A binder for this site has to cope with mixed chemistry: exposed aromatic and aliphatic side chains lie among acidic and basic ones, and loops offer backbone groups that need hydrogen-bond partners if they are buried. The target is a response regulator receiver domain-containing protein from Dyadobacter, possibly a single domain of it, and the binder is an antibody Fv. All structures and effects on binding described here come from a predictive model, not from measurement.

Target sequence: MNNNILLIDDDPDDHEIFEFALGLAYPTATCEHSYNCQDAAEKIKKRLFPLPENIFLDFNMPMMELPKCLFAIHEALGVDHADIVILTGFAKADLPNFNAFGVVKVISKPSTIELLAEEIQDVVGYKARA

Starting design: VH: DVQLQESGPSLVKPSQTLSLTCSVTGDSIRHWNLSWIRKFPGNRLEYMGYVDDDGDTFYNPSLKSRISITRDTSKNQYYLDLNSVTTEDTATYYCANLTGSYWGQGTLVTVSA VL: DIVLTQSPATLSVTPGNSVSLSCRASQSVDHALHWYQQKSHESPRLLIKYGKILESGIPSRFRGRGRGTRFRLSINSVETEDFGMYFCQQVMQQPNTFGGGTKLEIK

A model of the two together, with the target as the first chain:
């Protein structure tokens, strides 16, 4: 099974943590990294890597900026599909309805790498119909 | 060849509970997010609510005390319950995935004495 | 709730001509607006998502544009299969809301 993943996060430490958790959950998965939505959208638009099946977005921006980020990703994908998953430090219950923006799942960041690996394993390799 | 299909009674009496089923074929709903939408006579559409892949729900505040959206992943089905209906609840009811790319065919429910 | 006002209510067109349908939001929805077609006795069909992104399988004669509070759906060279109702939907905030629709009919 081909597990092409894109992580969007501006914090280098978060990328390292995610890679470790991904290695526990899916050692054969490939992960591309972007620092922000504009960078991610350009890479997707230009098809600079195999299109991801899952895009994980670490939500660190004001709520009003998230629709702009999601729009840029959808525009770059065009008719192609990827499941967009939000990783956040907020409790899911406290967030607005991101499902309406093409987000298939919102994950509150767990406290350990092992728990993060479990969340990744629950998402990767399955498609939600957002 | 994913398909959604609504089923349930076409006639419900006032004050009763309207209960509908959305059956999904061609895919497992374990990771799906599903919405219920209704269309009133006169072409007005209303978003009723959704259930996500974790089983968490949103209900339109206009319906919150009366609406329940549930699912059974083993049967690959979603359910809508609307309590205490009146003639104003007469509409065509649709299930659709959250992004709107798949819709059921709709079922007309008439609320009448 | 965000109110979507569609205009005109009815648009009569001869096949082969082009049309433009309007959707106005009571407050900014950024790009978070979808367009649907609904023919008689059918379910809604997603045409355009997020203001301008064509849904897979939809003919390229459909084009969306707009941002914020004003959106348009254009149909170049209307075909007989295009007649029916058209609805916009905002997905910026819950509850999501729909416009009242534009009926596209043969002239």
């Amino acid at each position: 099974m081909n597990n092409n993943i894109l992580l969007i996060d501006d914090d280098p430490d978060d990328h390292e943590i995610f890679e470790f958790a991904l290695g526990l959950a899916y050692p054969t998965a490939t992960c591309e990294h972007s620092y922000n939505c504009q960078d991610a959208a350009e890479k997707i638009k230009k098809r600079l890597f195999p299109l991801p099946e899952n895009i994980f977005l670490d939500f660190n921006m004001p709520m009003m900026e998230l629709p702009k980020c999601l729009f840029a990703i959808h525009e770059a994908l065009g008719v192609d599909h990827a499941d967009i998953v939000i990783l956040t430090g907020f409790a899911k219950a406290d967030l607005p309805n991101f499902n309406a923006f093409g987000v298939v799942k919102v994950i509150s960041k767990p406290s350990t790498i092992e728990l993060l690996a479990e969340e990744i394993q629950d998402v990767v390799g399955y498609k939600a119909r957002a | 060849d994913v398909q959604l299909q609504e089923s349930g009674p076409s006639l419900v009496k006032p004050s009763q509970t309207l209960s509908l089923t959305c059956s999904v074929t061609g895919d497992s709903i374990r990771h799906w997010n599903l919405s219920w939408i209704r269309k009133f006579p006169g072409n007005r559409l209303e978003y009723m609510g959704y259930v996500d892949d974790d089983g968490d729900t949103f209900y339109n505040p206009s319906l919150k005390s009366r609406i329940s959206i549930t699912r059974d992943t083993s049967k690959n089905q979603y359910y809508l319950d609307l309590n205490s209906v009146t003639t104003e609840d007469t509409a065509t009811y649709y299930c659709a995935n959250l992004t709107g790319s798949y819709w059921g065919q709709g079922t007309l429910v008439t609320v009448s004495a | 709730d965000i109110v979507l006002t569609q205009s005109p209510a009815t648009l009569s067109v001869t096949p082969g001509n082009s049309v433009s349908l309007s959707c106005r939001a009571s407050q900014s929805v950024d790009h978070a607006l979808h367009w649907y077609q609904q023919k008689s006795h059918e379910s809604p069909r997603l045409l355009i998502k997020y203001g301008k992104i064509l849904e897979s399988g939809i003919p390229s004669r459909f084009r969306g544009r707009g941002r914020g509070t004003r959106f348009r759906l254009s149909i170049n060279s209307v075909e007989t299969e295009d007649f029916g109702m058209y609805f916009c939907q905002q997905v910026m905030q819950q509850p999501n809301t729909f416009g009242g629709g534009t009926k596209l009919e043969i002239k």

Numbering is sequential along each chain. Binder residues are labelled heavy or light; all others belong to the target. Each step modifies the incumbent, the best design so far, and is compared with it.

## Step 1: Heavy D53T and light H31K

Heavy Asp53 in CDR-H2 forms a salt bridge with Lys105, and light His31 in CDR-L1 rests on Phe71. With both replaced, predicted affinity is higher, and the pair is carried forward. Heavy Thr53 hydrogen-bonds to the Val104 backbone, while light Lys31 keeps the Phe71 contact and pairs with Glu75. Lysine plausibly suits this helix by combining a hydrocarbon stem with a charged tip, but either substitution could account for the gain.

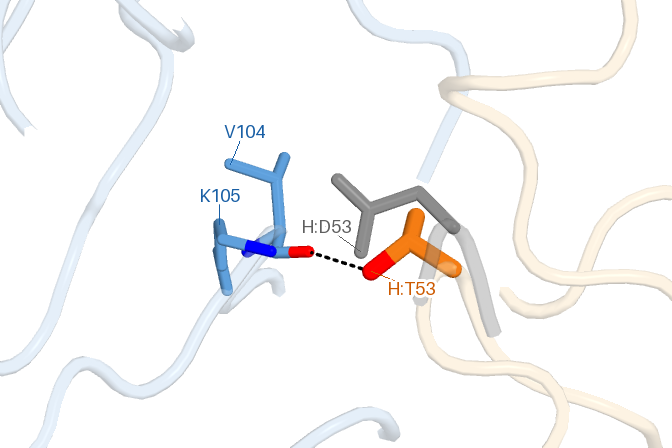
Heavy D53T near Val104 and Lys105, with the old side chain gray, the new one orange and target residues blue. Each close-up shows one of several predicted models, with close polar atoms joined by dashes; only those that persist from model to model count as bonds in the text.

## Step 2: Light Q94E

Light Gln94 in CDR-L3 has no persistent target contact. The predicted effect of making it glutamate is strongly negative, and the model cannot place the variant reliably. An added charge may be poorly accommodated in this particular background, though the contacts offer no explanation.

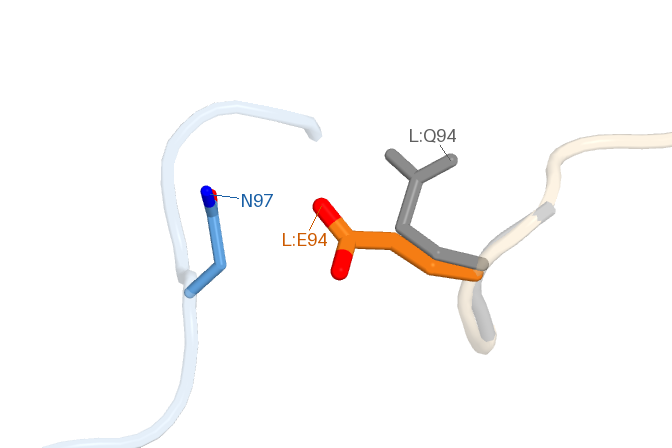
Light Q94E near Asn97, overlaid on the incumbent's pose.

## Step 3: Light N96W

Tryptophan replaces light Asn96, another CDR-L3 residue without a regular partner on the target. The variant is far inferior by the score, and its binding mode is uncertain. The bulky indole may crowd the loop or the junction between the two antibody chains.

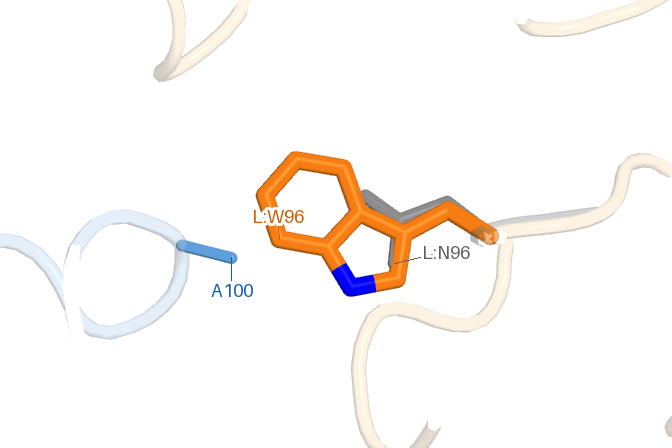
Light N96W near Ala100, overlaid on the incumbent's pose.

## Step 4: Heavy Y50R

Heavy Tyr50 in CDR-H2 lies against Asn97 and hydrogen-bonds to it. With arginine here, predicted affinity is much lower and no dependable complex emerges. A flexible cation probably cannot reproduce the flat surface and positioned hydroxyl of tyrosine.

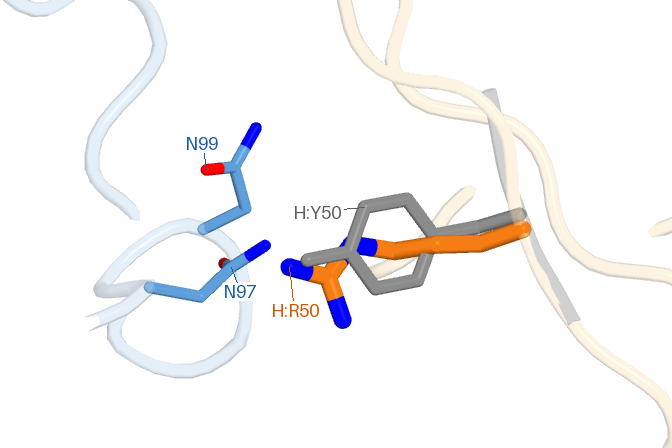
Heavy Y50R near Asn97 and Asn99, overlaid on the incumbent's pose.

## Step 5: Heavy R30H and D52N

Heavy Arg30 in CDR-H1 pairs with Asp122 and both packs against and hydrogen-bonds to Tyr126; heavy Asp52 in CDR-H2 pairs with Lys92. The double substitution has a large negative predicted effect and leaves the docking uncertain. Both replacements give up a charge, so weaker electrostatic pairing is a reasonable explanation, although neither can be singled out.

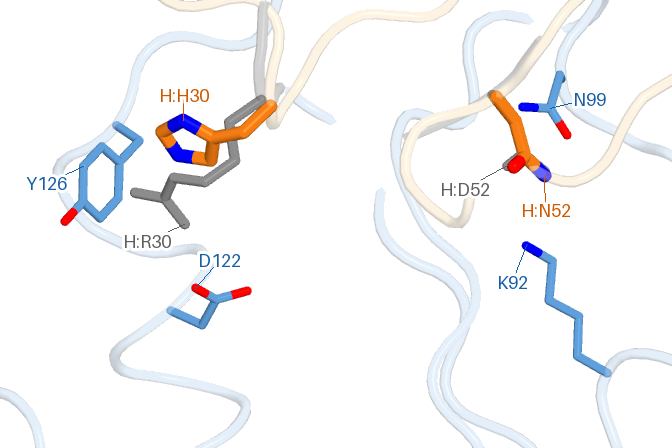
Heavy D52N and R30H with Lys92, Asp122 and Tyr126, overlaid on the incumbent's pose.

## Step 6: Heavy T99R and light Y50G

Heavy Thr99 in CDR-H3 touches Ala130 and hydrogen-bonds to its backbone. Light Tyr50 in CDR-L2 sits against Phe71, His74 and Phe101 and bonds to the Ala100 and Gly102 backbones. Together the substitutions are markedly inferior by the score, with no reliable placement. Glycine removes a well-connected ring and arginine may overfill the threonine's space; either could be responsible.

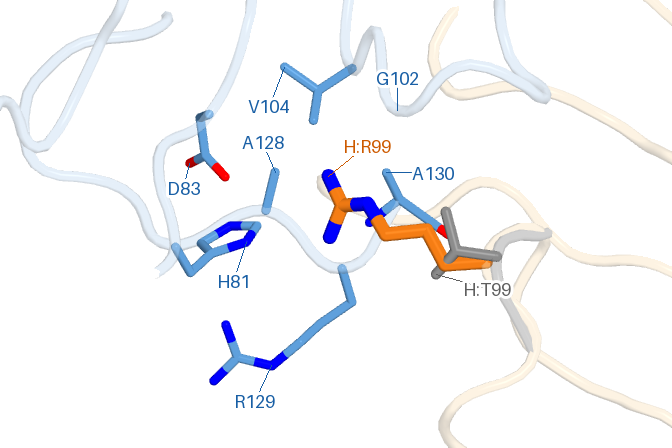
Heavy T99R near His81, Val104 and Ala130, overlaid on the incumbent's pose.

## Step 7: Heavy G100R

Heavy Gly100 in CDR-H3 makes no lasting contact with the target. Arginine has a positive predicted effect and enters the incumbent. It lies against His81 and forms a salt bridge with Asp83, apparently reaching an unused acidic partner at a benefit that outweighs its proximity to Lys127. CDR-H1 also adjusts: heavy Asn33 gains bonds to the Val103 and Val104 backbones, while heavy His31 and heavy Trp32 lose their Arg129 contacts.

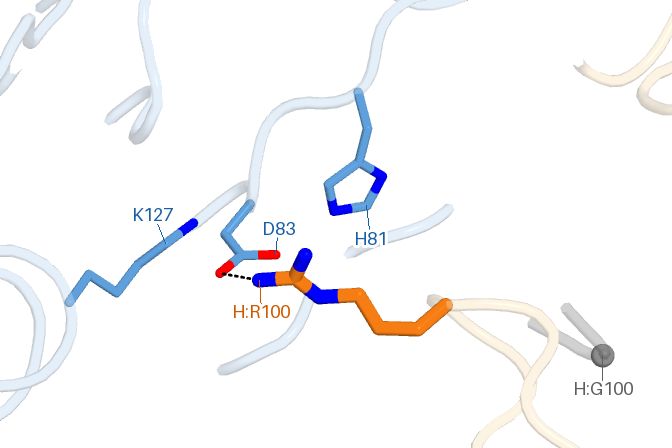
Heavy G100R with His81, Asp83 and Lys127, the earlier binder overlaid on the new pose.

## Step 8: Light I53N

Light Ile53 in CDR-L2 covers His74, Glu75 and Gly78 at the end of a helix. Predicted affinity is lower with asparagine. The amide hydrogen-bonds to the His74 backbone, but this seems insufficient to repay the lost nonpolar packing.

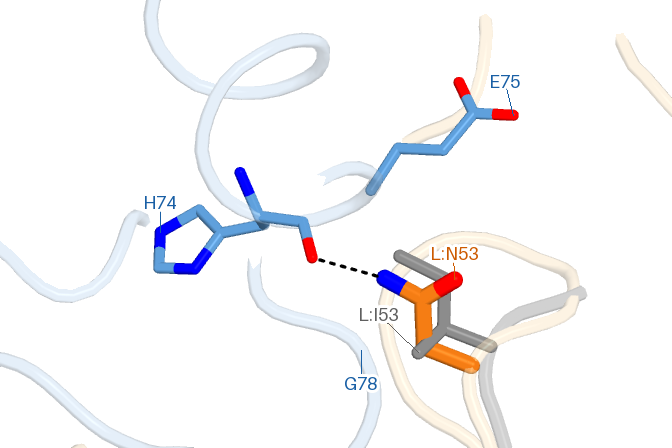
Light I53N beside His74, Glu75 and Gly78.

## Step 9: Heavy R30K

Heavy Arg30, salt-bridged to Asp122, becomes lysine. The predicted effect is neutral, and the incumbent stands. Heavy Lys30 only grazes Asp122, suggesting that this salt bridge is dispensable, at least while a positive charge remains nearby.

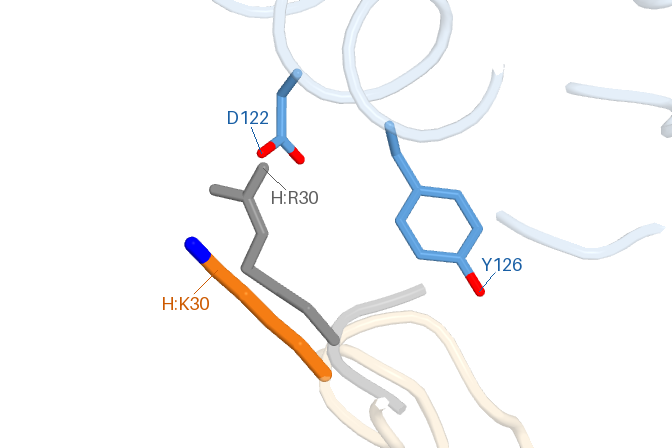
Heavy R30K near Asp122 and Tyr126.

## Step 10: Light K52N

Light Lys52 in CDR-L2 rests on Glu75 and forms an ion pair with it. The asparagine variant is about equal by the score and is not retained. Light Asn52 scarcely reaches Glu75, and the bridge from light Lys31 also disappears. These pairs evidently add little, perhaps because water competes well for the charges.

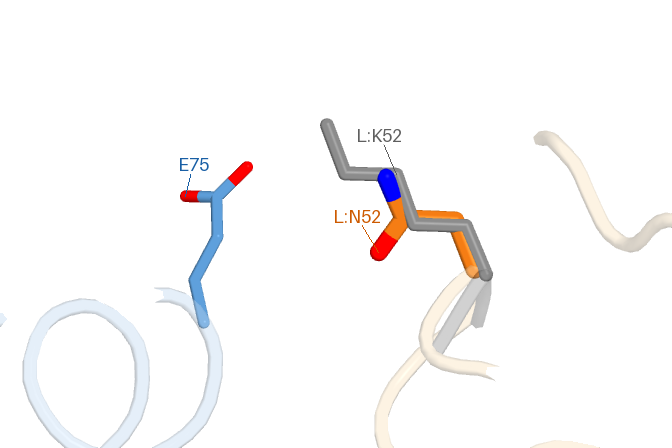
Light K52N beside Glu75.

## Step 11: Heavy D56E and light K52Y

Heavy Asp56 in CDR-H2 pairs with Lys92, and light Lys52 with Glu75. Replacing both gives much lower predicted affinity and an uncertain complex. Since light position 52 tolerates asparagine, losing its charge is an unlikely cause. The tyrosine's bulk or the longer reach of glutamate could be at fault.

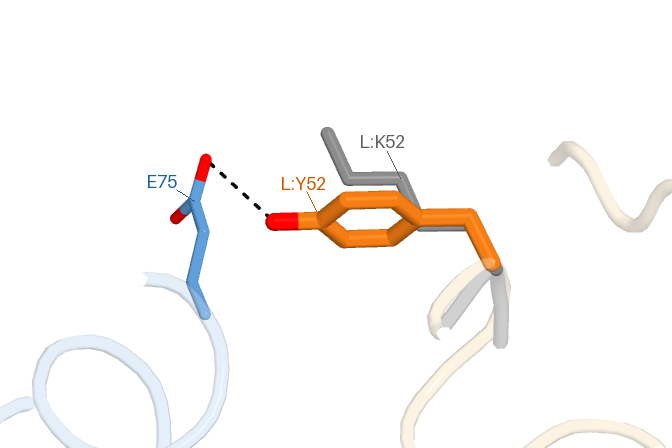
Light K52Y beside Glu75.

## Step 12: Heavy D56N

Heavy Asp56, which surrounds Lys92 together with heavy Asp52 and heavy Asp54, becomes its neutral amide. The predicted effect is severely negative, and the model finds no convincing placement. Because size hardly changes, the carboxylate probably matters; the preceding step leaves open whether its exact reach does too.

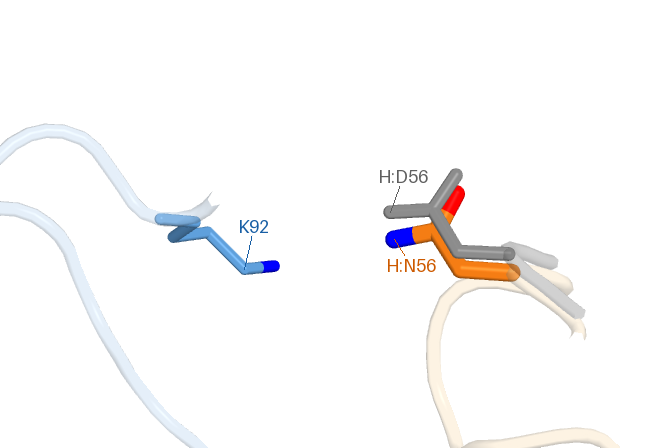
Heavy D56N beside Lys92.

## Step 13: Heavy R30K, light A32G and light Q94E

Heavy Arg30 pairs with Asp122, light Ala32 in CDR-L1 touches Phe71 and Phe101, and light Gln94 now brushes Asn97. The triple variant is far superior by the score and becomes the incumbent. Light Glu94 lies against Asn97 and hydrogen-bonds to it, while heavy Lys30 and light Gly32 make only marginal contact with Asp122 and Phe71, respectively.

Alone, R30K is neutral, and Q94E is strongly unfavorable in the background that lacks heavy Arg100. Removing the alanine's methyl group may let the light chain settle so that glutamate engages Asn97, but A32G is not tested alone and the gain belongs to the combination.

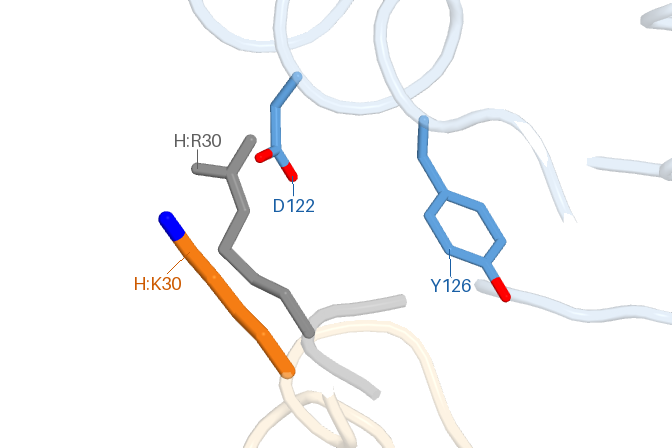
Heavy R30K near Asp122 and Tyr126.

## Step 14: Light M92L

Light Met92 in CDR-L3 spans Pro67, Phe71 and Phe101. Leucine leaves predicted affinity essentially unchanged and is not adopted. It keeps Pro67 and Phe101 but loses Phe71, so this patch appears to accept either hydrophobic shape.

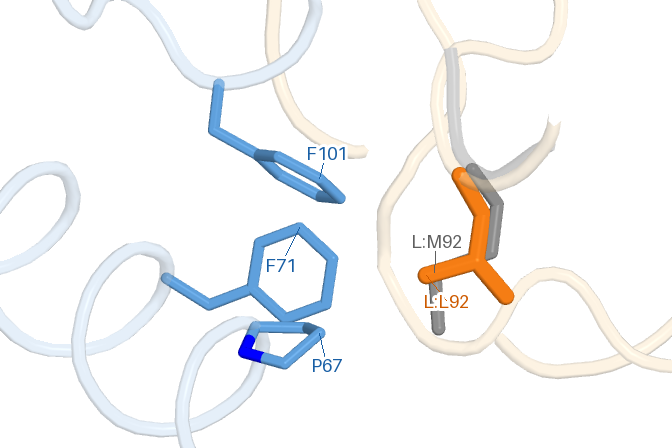
Light M92L with Pro67, Phe71 and Phe101.

## Step 15: Heavy H31G

Heavy His31 in CDR-H1 hydrogen-bonds to the side chain and backbone of Asp122 and packs against Tyr126. With glycine, the design is greatly inferior by the score. The position loses its hold on the target, and heavy Asp27 also releases Tyr126. The imidazole probably supports its neighbor's contacts as well as making its own, whereas glycine may loosen the loop.

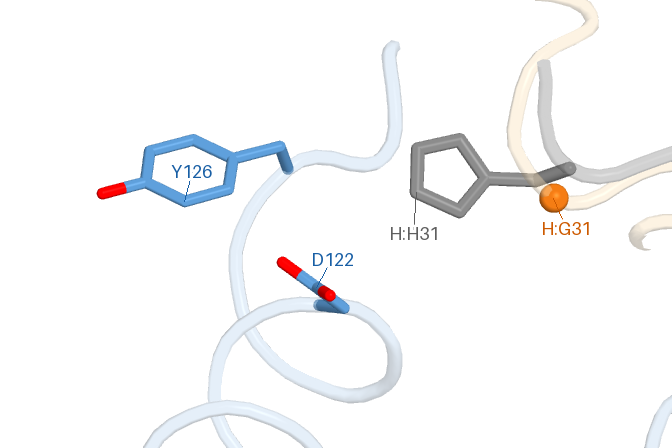
Heavy H31G near Asp122 and Tyr126.

## Step 16: Heavy H31G, light E55M and light M92L

Heavy His31 engages Asp122 and Tyr126, light Glu55 in CDR-L2 has no consistent partner, and light Met92 covers Pro67, Phe71 and Phe101. Changing all three has a strongly negative predicted effect. Heavy Gly31 only skims Val104 and Tyr126, light Met55 hardly reaches Val79, and light Leu92 retains just Pro67. Given the single substitutions, losing the histidine is probably sufficient explanation.

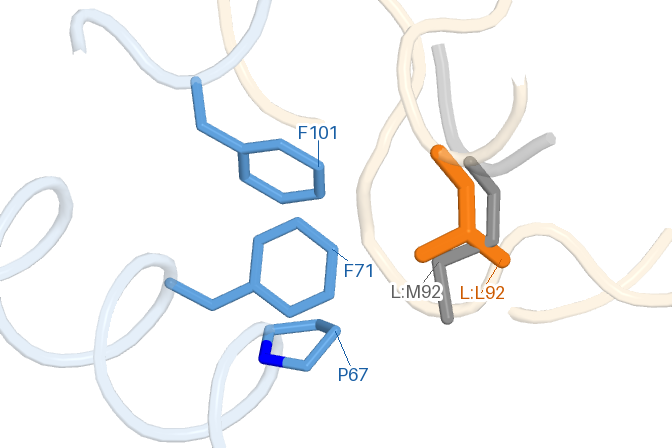
Light M92L with Pro67, Phe71 and Phe101.

## Step 17: Heavy T99A

Heavy Thr99 now makes only glancing contacts with His81, Asn99 and the stretch from Gly102 to Val104. Predicted affinity is far lower with alanine. Its direct contacts are similarly faint and do not explain the drop. Elsewhere, heavy Asn33 loses its Val104 backbone bond and heavy Arg100 leaves Ala128, suggesting that threonine helps organize the loops.

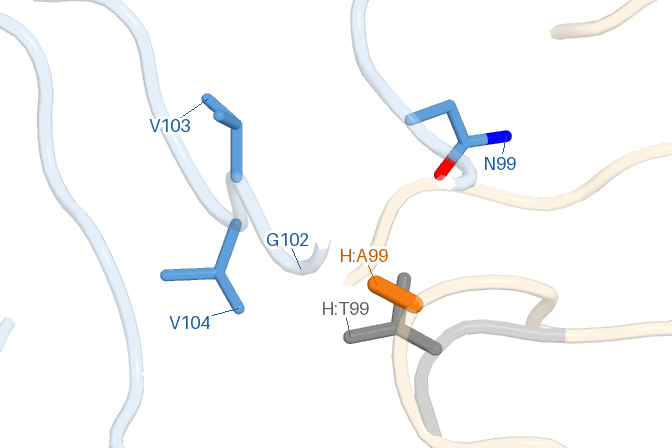
Heavy T99A near Asn99, Gly102, Val103 and Val104.

## What the target favors

The best design is that of step 13, carrying heavy R30K, D53T and G100R and light H31K, A32G and Q94E. Its interface is confidently modelled, and its predicted affinity is far higher than that of the starting design.

Final design: VH: DVQLQESGPSLVKPSQTLSLTCSVTGDSIKHWNLSWIRKFPGNRLEYMGYVDTDGDTFYNPSLKSRISITRDTSKNQYYLDLNSVTTEDTATYYCANLTRSYWGQGTLVTVSA VL: DIVLTQSPATLSVTPGNSVSLSCRASQSVDKGLHWYQQKSHESPRLLIKYGKILESGIPSRFRGRGRGTRFRLSINSVETEDFGMYFCQQVMQEPNTFGGGTKLEIK

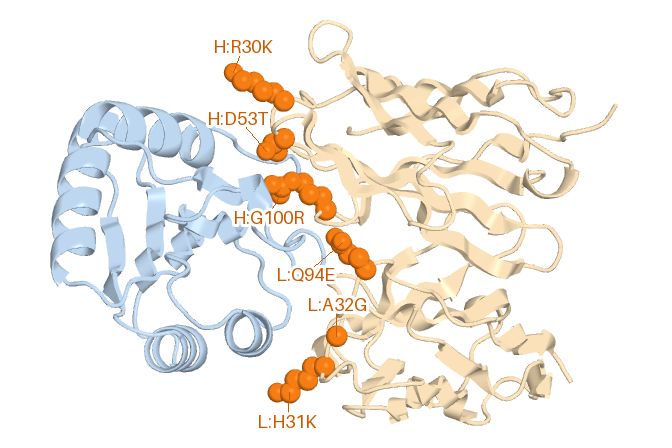
The final complex, with the target pale blue, the binder pale orange and side chains that differ from the start as orange spheres.

On the heavy chain, the predictions favor aspartates around Lys92, most clearly heavy Asp56, and heavy Arg100 reaching Asp83. They also favor heavy His31 against Asp122 and Tyr126, heavy Tyr50 against Asn97, and threonine at heavy position 99, probably for loop support.

On the light chain, they favor covering the surface around Phe71, His74 and Phe101 with light Tyr50, a nonpolar light Ile53, and methionine or leucine at light position 92. Light Glu94 facing Asn97 is favored only in the combination that includes light Gly32. The salt bridges from heavy position 30 and light position 52 appear expendable.

The predictions argue against neutralizing heavy Asp56, trimming heavy His31 or heavy Thr99, putting arginine at heavy position 50 or tryptophan at light position 96, and trading the packing of light Ile53 for an amide's hydrogen bond.